User: The target is a GP-PDE domain-containing protein from the Terrabacteria group, possibly just one domain of it.

Target sequence: MPLISDNWMLHFRWMGDGPMPDDERMKLRGIVERAHRQGQRVRFWATPDAPGRARDAVWTEVLRAGVDYINTDDLGGLRQFLLQHDPAPSAPHR

Starting antibody Fv, with heavy (HC) and light (LC) chains each numbered sequentially: VH: QVQLQESGPGLVKPSETLSLTCSISGVSISKNIWSWIRQSPGKGLEWIGYIYGKDNTNYNPSLKSRLTISVDTSKNQFSLKITSVTAADTAVYYCASFSNSGGKITVYWGQGTPVTVSS VL: EIVLTQSPATLSVSPGGRASLSCRASQSDGDDVSWYQQKPGQAPRLVIYGTSYRATDISPRFSGSRSGTDFNLTISRMQSGDFAVYFCQQREIGSVTFGQGTKLEIK

Predicted starting complex, target first:
Amino acid sequence: MPLISDNWMLHFRWMGDGPMPDDERMKLRGIVERAHRQGQRVRFWATPDAPGRARDAVWTEVLRAGVDYINTDDLGGLRQFLLQHDPAPSAPHR
Amino acid sequence: QVQLQESGPGLVKPSETLSLTCSISGVSISKNIWSWIRQSPGKGLEWIGYIYGKDNTNYNPSLKSRLTISVDTSKNQFSLKITSVTAADTAVYYCASFSNSGGKITVYWGQGTPVTVSS
Amino acid sequence: EIVLTQSPATLSVSPGGRASLSCRASQSDGDDVSWYQQKPGQAPRLVIYGTSYRATDISPRFSGSRSGTDFNLTISRMQSGDFAVYFCQQREIGSVTFGQGTKLEIK
């Protein structure tokens, strides 16, 4: 299963402070939709990974967009987040 | 301010390895995304690849089999190697910094260094 | 690979005039484009990122826009420092490409 994987900061200015800008949300959804049409999976790394509001906001948006893997050093925190936010959760990835 | 400077041989023989170094001042190499870009005669800009941290690389697929980008954190430098060069690799080579700080995008480029591949 | 095609190849504009530079992406949903300015003997300089956001210290005379896969850079009230070559860039995952450039020269 082909994986497309890249640094979040190259593609998005938003790092979880306040609402995700509409243009960036549309970009994220477009990336995932095109990848899935081509049979590819999506992962971003270098997203906020310290526990807190910014990480949760980014996790919420990537989960809702259908990003296939969430890159984190805090698997316990991700598992807890997914249990609380369960509409087709992404698999943890380390 | 962030400053970047390319260095390396300006002449490389066909089939040999092109090797360049980018020296960085004003910021730690552990921050930002560090890129190599080249500009061939006739004005084409071509992305070569980038590195983040010690080993998170992404390479131009057309060049990937011949490329290595690496970091030397003790010298605050990153490097480019292209193996098996031909005349098509003749270009001005730039290193560049990409940073995203709170949504503010900043890009700094080195001055560029010309490299000629010739017998 | 996304191909960026810029037009025209050369654009002649009088000082004080208005320039409009075009960049067409061969395909892309939701992508954005950056614009770079390059003067002779110098490295490129970032002018616009995210299709329409001006880089630090870039005059409001520069603006960027898109319609579908067509992206535009507009420079109003052209000044001597604006005459240069302009490149668009896109940054898909694993694919960073530049347009071939538009030379903006004094008429």

Advisor: The structures and binding effects here, however plausible, are computed rather than measured.

User: The first trial is HC Ile33Tyr, in CDR-H1. The isoleucine rests against target Asn7 and Leu10. Would you expect this to help the binder engage the target?

Advisor: No, it should greatly hinder engagement. The variant has no reliable predicted pose, so its contacts are unknown. A tyrosine ring may be too large for the space the isoleucine fills.

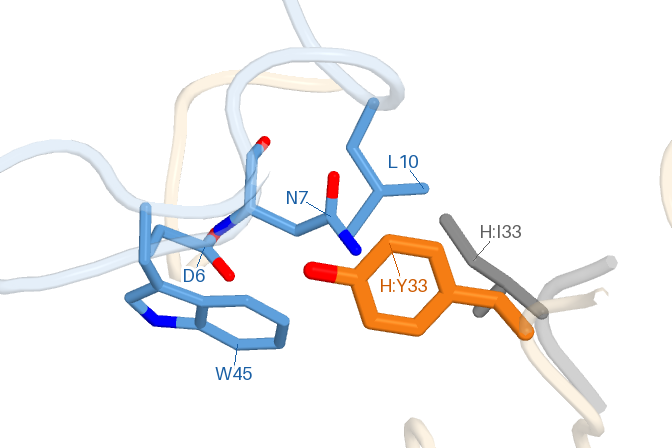
HC Ile33Tyr laid onto the earlier design's pose near target Asp6, Asn7, Leu10 and Trp45, with the old side chain gray, the new one orange and target residues blue. Dashes in these pictures mark polar contacts in a single prediction; some don't hold up in repeat predictions, and the text doesn't count them.

User: HC Tyr52 in CDR-H2 lies against target Met9 and Trp45, while HC Gly102 in CDR-H3 grazes target Arg13. Is binding lost with HC Tyr52Leu/Gly102Asn?

Advisor: Yes, predicted binding declines sharply, and the model cannot place the variant with confidence. Since the changes come together, neither can be blamed individually.

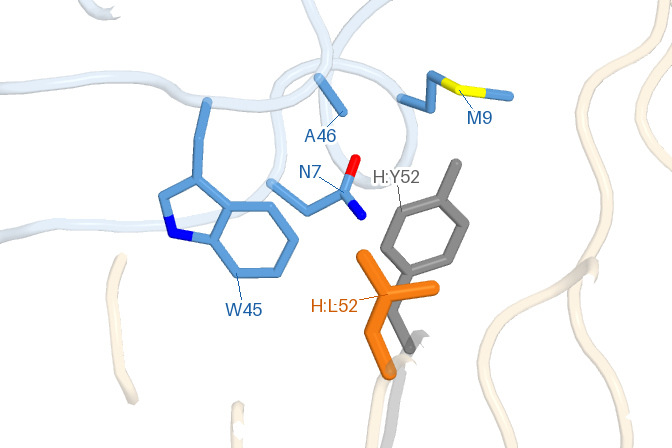
HC Tyr52Leu with target Asn7, Met9, Trp45 and Ala46.

User: HC Asn58, in CDR-H2, only brushes target Ser5 and Asp6. Which binds more tightly, the HC Asn58Tyr variant or the running best?

Advisor: The running best is predicted to. The tyrosine does lean on target Asp6, but a small amide probably suits this polar stretch of strand better than a bulky ring.

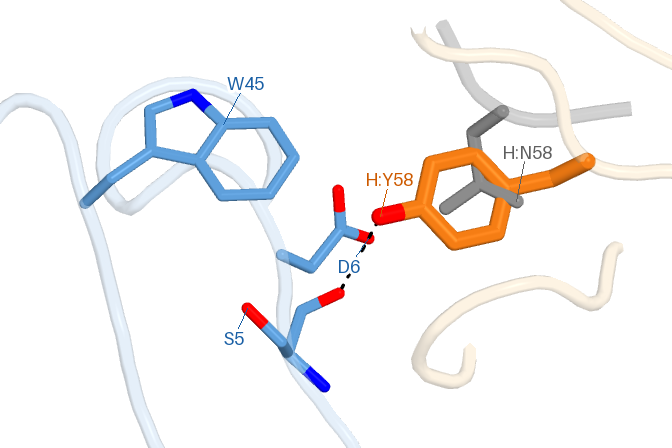
HC Asn58Tyr with target Ser5, Asp6 and Trp45.

User: LC Ile93, in CDR-L3, nestles among target Ile4, Asp6, His11 and Phe44. Tag the LC Ile93Asn variant as better, worse or a tie.

Advisor: Much worse, by prediction, with no dependable pose. Asparagine is similar in size but polar, so it probably cannot replace the hydrophobic packing against target Ile4 and Phe44.

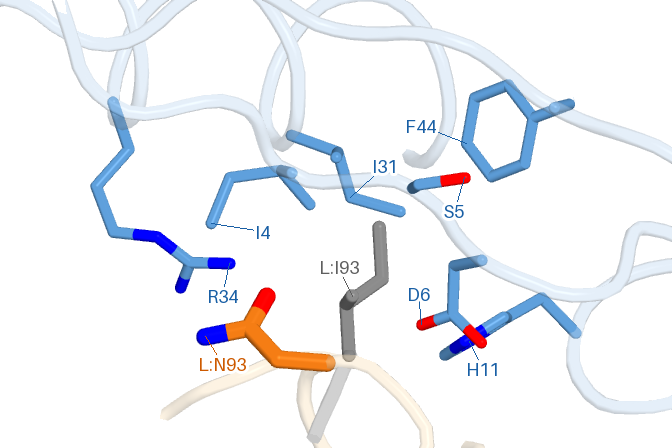
LC Ile93Asn with target Ile4, Ser5, Asp6, His11, Ile31, Arg34 and Phe44.

User: Its neighbor, LC Gly94, makes slight contact with target Asp6. Would you expect LC Gly94Lys to help engagement?

Advisor: No, it should hinder it severely, and the docking becomes uncertain. Lysine could in principle pair with the aspartate, but the loop may need glycine's flexibility or lack room for a long side chain.

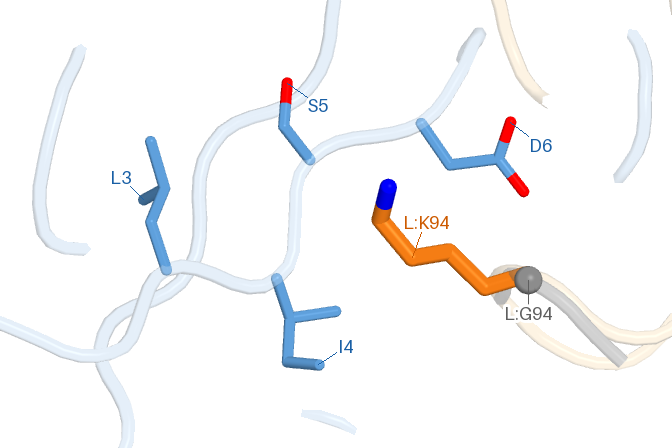
LC Gly94Lys with target Leu3, Ile4, Ser5 and Asp6.

User: HC Phe98, in CDR-H3, presses on target Leu10. Is binding lost with HC Phe98Ala?

Advisor: Yes, computed binding drops steeply, and no trustworthy pose emerges. Removing the ring likely leaves a hollow beside target Leu10, a helix residue that several binder side chains surround.

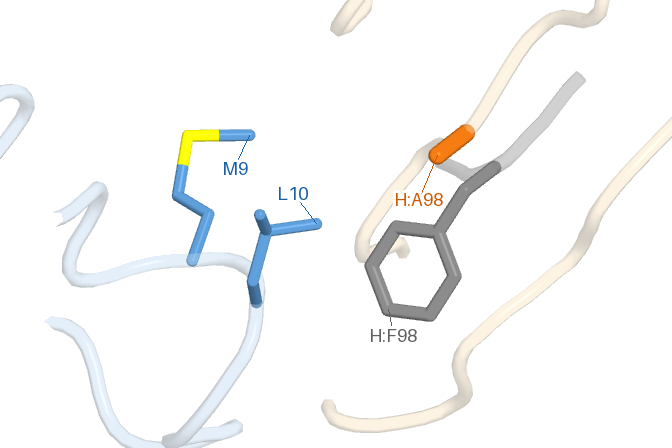
HC Phe98Ala with target Met9 and Leu10.

User: HC Tyr50, in CDR-H2, hydrogen-bonds to target Asp6 and sits against target Leu10. Compare HC Tyr50Trp with the running best: which binds more tightly?

Advisor: The running best, according to the prediction. The variant's placement is uncertain, but tryptophan lacks the hydroxyl that presumably bonds to the aspartate, and its larger ring may fit poorly.

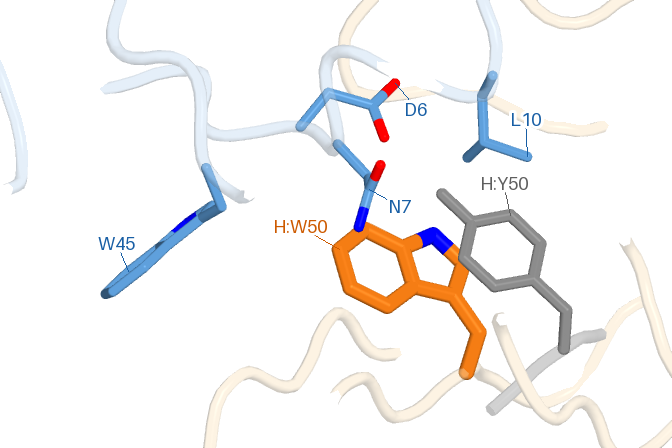
HC Tyr50Trp with target Asp6, Asn7, Leu10 and Trp45.

User: LC Arg91, in CDR-L3, touches target Leu10 and makes a backbone hydrogen bond with target His11. How would you tag LC Arg91His: better, worse or tie?

Advisor: Better, as modelled, so it becomes the running best. The histidine lies against target Leu10 and His11 without that hydrogen bond. HC Phe98 now also reaches target Met9, and LC Ile93 adds target Ser5 and Ile31. A compact ring may let the surrounding side chains settle closer than a long, charged arginine does.

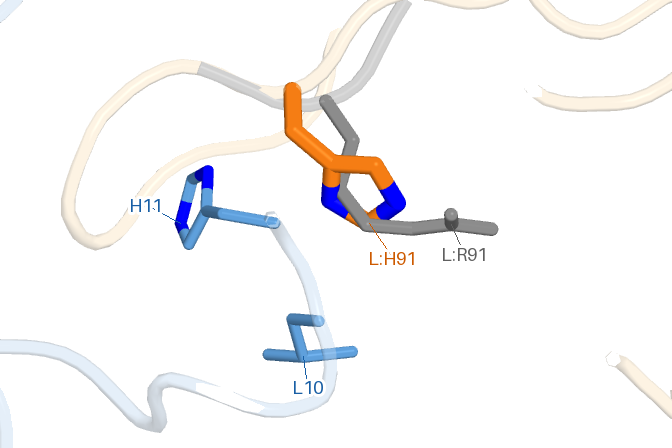
LC Arg91His with target Leu10 and His11.

User: HC Gly103, in CDR-H3, skims target Arg13. Would you expect HC Gly103Tyr to help the binder engage?

Advisor: No, it should hinder engagement. The tyrosine still only skims target Arg13, and a salt bridge that the running best makes between that arginine and LC Asp32 disappears. A side chain here may disturb the loop or the arginine's position.

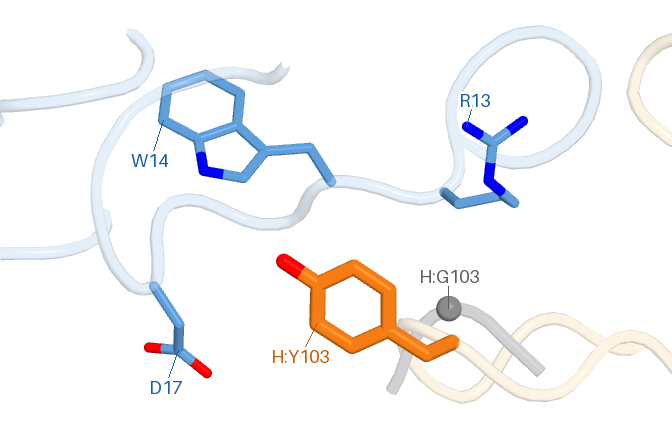
HC Gly103Tyr with target Arg13, Trp14 and Asp17.

User: At the same glycine beside target Arg13, is binding lost with HC Gly103Glu?

Advisor: Yes, predicted binding declines heavily. Despite its complementary charge, the glutamate finds no lasting target contact. LC Tyr53 gains a hydrogen bond to target Asp23, but the bridge from LC Asp32 to target Arg13 breaks again. The same loss with two unlike side chains suggests the loop needs glycine.

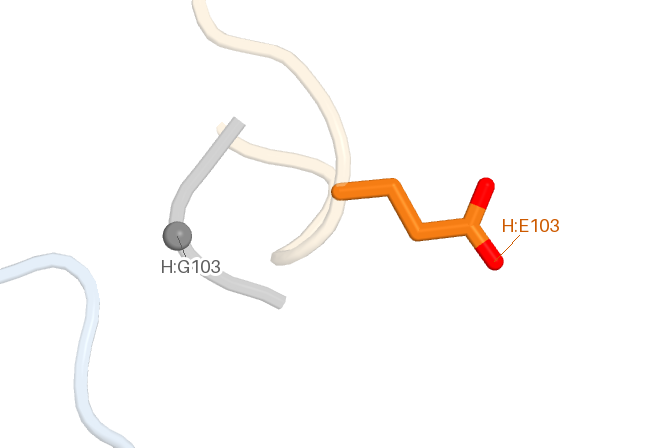
HC Gly103Glu, with the old binder laid onto the new pose and no target residue close enough to draw.

User: In the running best, HC Tyr50 hydrogen-bonds to target Asp6 and contacts target Leu10 and Trp45. Which binds more tightly, HC Tyr50Phe or the running best?

Advisor: The running best is expected to. Phenylalanine keeps target Leu10 and Trp45 and adds Asn7, but cannot bond to Asp6. Other contacts shift: a few form, while LC Asp31 and Asp32 lose their salt bridges to target Arg34 and Arg13. Together with the tryptophan result, this suggests the hydroxyl helps hold the binder in position.

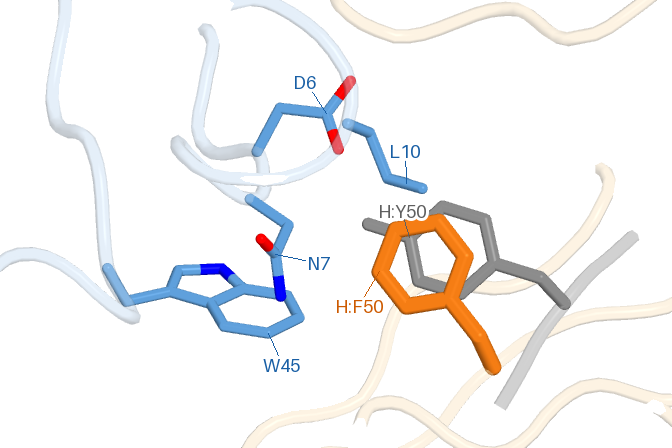
HC Tyr50Phe with target Asp6, Asn7, Leu10 and Trp45.

User: LC Asp32, in CDR-L1, forms salt bridges with target Arg13 and Lys27. Tag LC Asp32Trp as better, worse or a tie.

Advisor: Worse, in the prediction. Tryptophan spreads across target His11, Phe12 and Arg13, but gives up both bridges. LC Asp31 also loses its bridge to target Arg34, and LC Ile93 loses target Ile31. This basic patch seems to value a negative charge above added surface.

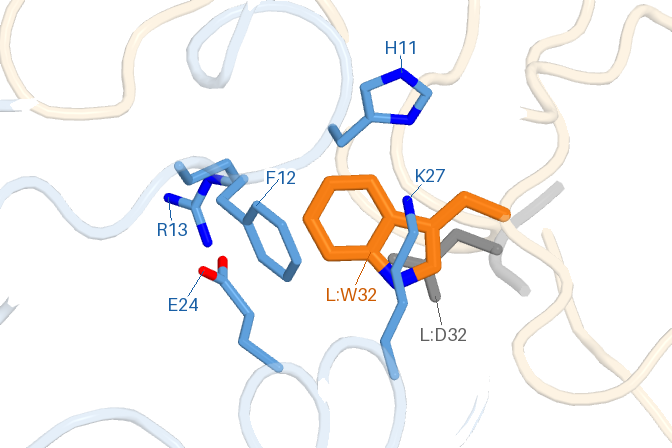
LC Asp32Trp with target His11, Phe12, Arg13, Glu24 and Lys27.

User: HC Asn100, in CDR-H3, touches target Met9 and hydrogen-bonds to the backbone of target Met9 and Phe12. Would you expect HC Asn100Tyr to help?

Advisor: No, it should hinder engagement badly, and the model settles on no convincing pose. A short amide can both donate and accept hydrogen bonds at close range, which a long tyrosine is unlikely to reproduce.

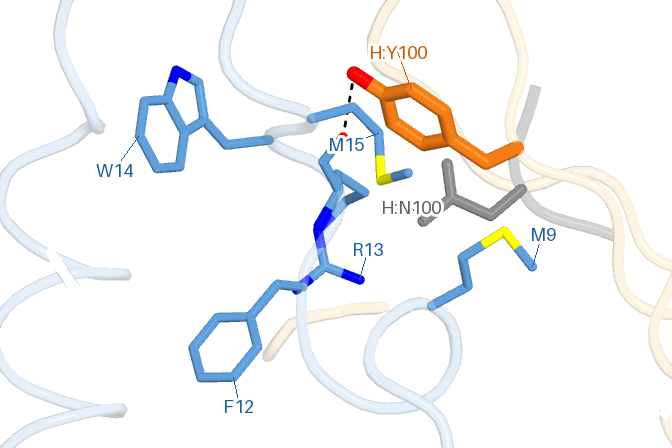
HC Asn100Tyr with target Met9, Phe12, Arg13, Trp14 and Met15.

User: LC Gly30, in CDR-L1, has only a glancing contact with target Lys27. Is binding lost with LC Gly30Asn?

Advisor: No, predicted binding is essentially preserved, and the running best stays as it is. The asparagine merely brushes target Arg34, so the position seems to tolerate a side chain without profiting from this one.

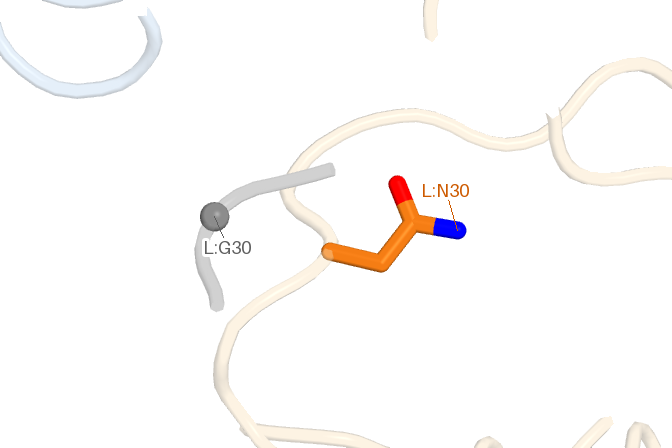
LC Gly30Asn, with the old binder laid onto the new pose and no target residue near enough to draw.

User: Take that same glycine by target Lys27 and compare LC Gly30Tyr with the running best. Which binds more tightly?

Advisor: The LC Gly30Tyr variant is predicted to, and the change is carried forward. Its ring lies on target Met26 and Gly30, although LC Asp29 loses a salt bridge to target Arg37. The target's glycine probably leaves an open spot on the helix that tyrosine can cover and the shorter asparagine cannot.

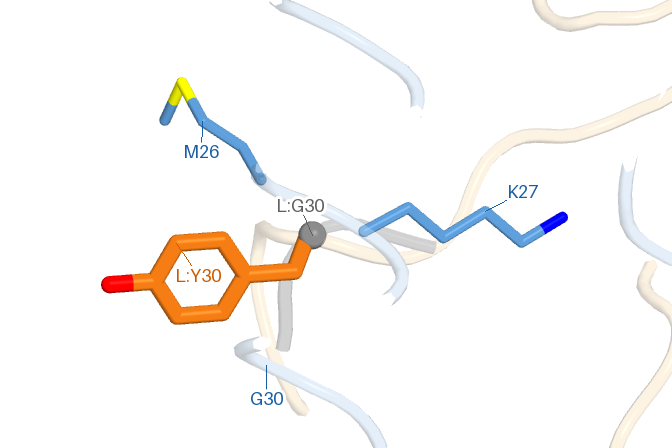
LC Gly30Tyr with target Met26, Lys27 and Gly30.

User: In CDR-H2, HC Tyr52 contacts target Met9 and Trp45, and HC Asn56 also touches that tryptophan. Tag HC Tyr52Ala/Asn56Lys: better, worse or tie?

Advisor: Better, as computed, and both changes join the running best. Both new residues rest on target Trp45, while position 52 gives up target Met9. Alanine may make room for lysine to lie along the indole ring, but neither change is tested alone. The tyrosine is dispensable in this pairing, so its removal need not explain the HC Tyr52Leu/Gly102Asn result.

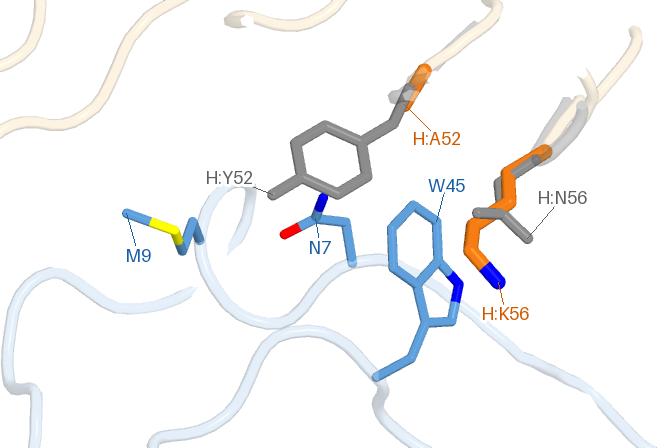
HC Tyr52Ala/Asn56Lys with target Asn7, Met9 and Trp45.

User: LC Tyr49, in the framework, lies against target Arg13, and LC Ile93 contacts target Ile4, Ser5, His11, Ile31 and Phe44. Would you expect LC Tyr49Glu/Ile93Leu to help engagement?

Advisor: No, it should hinder it. The glutamate forms a salt bridge with target Arg13, and the leucine trades target Ser5 for Val42 while keeping the rest. These contacts alone do not explain the decline or show which change causes it.

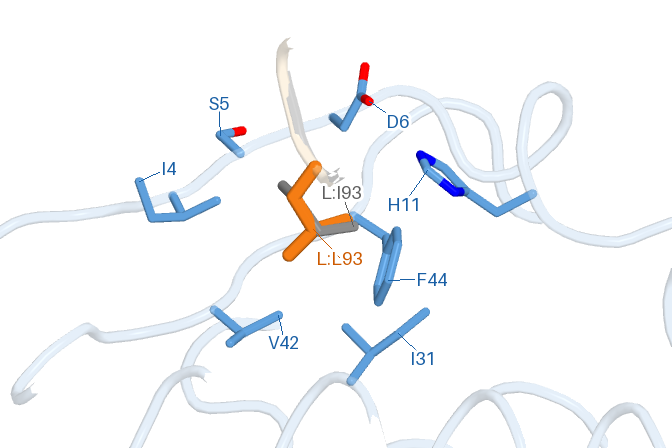
LC Ile93Leu with target Ile4, Ser5, Asp6, His11, Ile31, Val42 and Phe44.

User: With that isoleucine in the same pocket, is binding lost with LC Ile93Leu alone?

Advisor: No, modelled binding is about the same, so the isoleucine stays. Leucine makes the same contacts as in the double change, and LC Asp32 loses some packing against target Lys27. The pocket apparently accepts either hydrophobic shape. That points to LC Tyr49Glu as the cause of the previous decline: target Arg13 may prefer a ring alongside it to another acid.

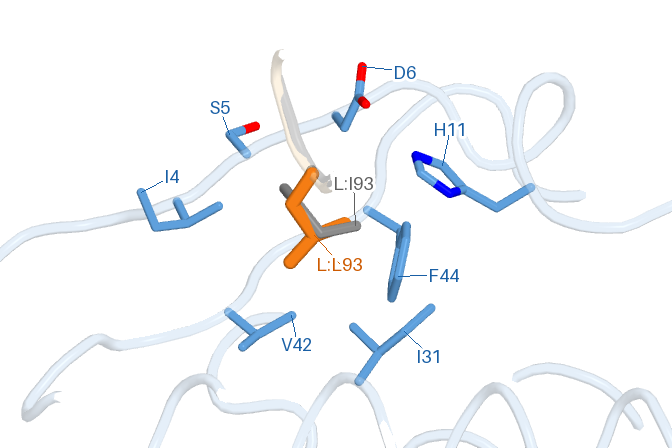
LC Ile93Leu alone, with target Ile4, Ser5, Asp6, His11, Ile31, Val42 and Phe44.

User: Which design is best overall?

Advisor: The one with HC Tyr52Ala/Asn56Lys and LC Gly30Tyr/Arg91His. It is predicted to bind far better than the starting antibody, with a confidently modelled interface.

Its sequence is: VH: QVQLQESGPGLVKPSETLSLTCSISGVSISKNIWSWIRQSPGKGLEWIGYIAGKDKTNYNPSLKSRLTISVDTSKNQFSLKITSVTAADTAVYYCASFSNSGGKITVYWGQGTPVTVSS VL: EIVLTQSPATLSVSPGGRASLSCRASQSDYDDVSWYQQKPGQAPRLVIYGTSYRATDISPRFSGSRSGTDFNLTISRMQSGDFAVYFCQQHEIGSVTFGQGTKLEIK

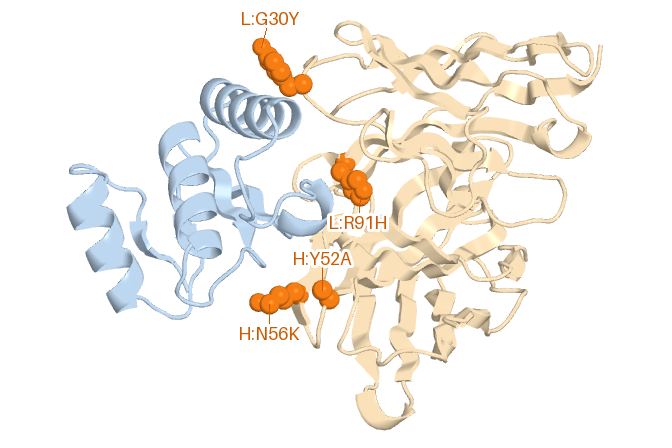
The whole final complex, with the target pale blue, the binder pale orange and the side chains that differ from the start as orange spheres.

User: What does this target want from a binder?

Advisor: The predictions favor close packing around target Met9 and Leu10, from HC Ile33, HC Phe98 and the compact LC His91. The pocket by target Ile4, Ile31 and Phe44 wants isoleucine or leucine at LC 93. An aromatic at LC 30 suits the helix at target Met26 and Gly30, and HC Ala52 and Lys56 together suit target Trp45.

They also favor well-placed polar groups: HC Tyr50, HC Asn58 and the backbone of LC Gly94 toward target Asp6, and HC Asn100 toward the backbone of target Met9 and Phe12. LC Asp31 and Asp32 meet the charges of target Arg34, Arg13 and Lys27, with LC Tyr49 flanking that Arg13.

They disfavor bulkier rings at HC 33, 50, 58 and 100, shrinking HC Phe98, a polar residue at LC 93, and removing the HC Tyr50 hydroxyl or the LC Asp32 charge. Glycine is best kept at HC 103 and LC 94, where even a charge opposite to that of the nearby target residue is predicted to weaken binding.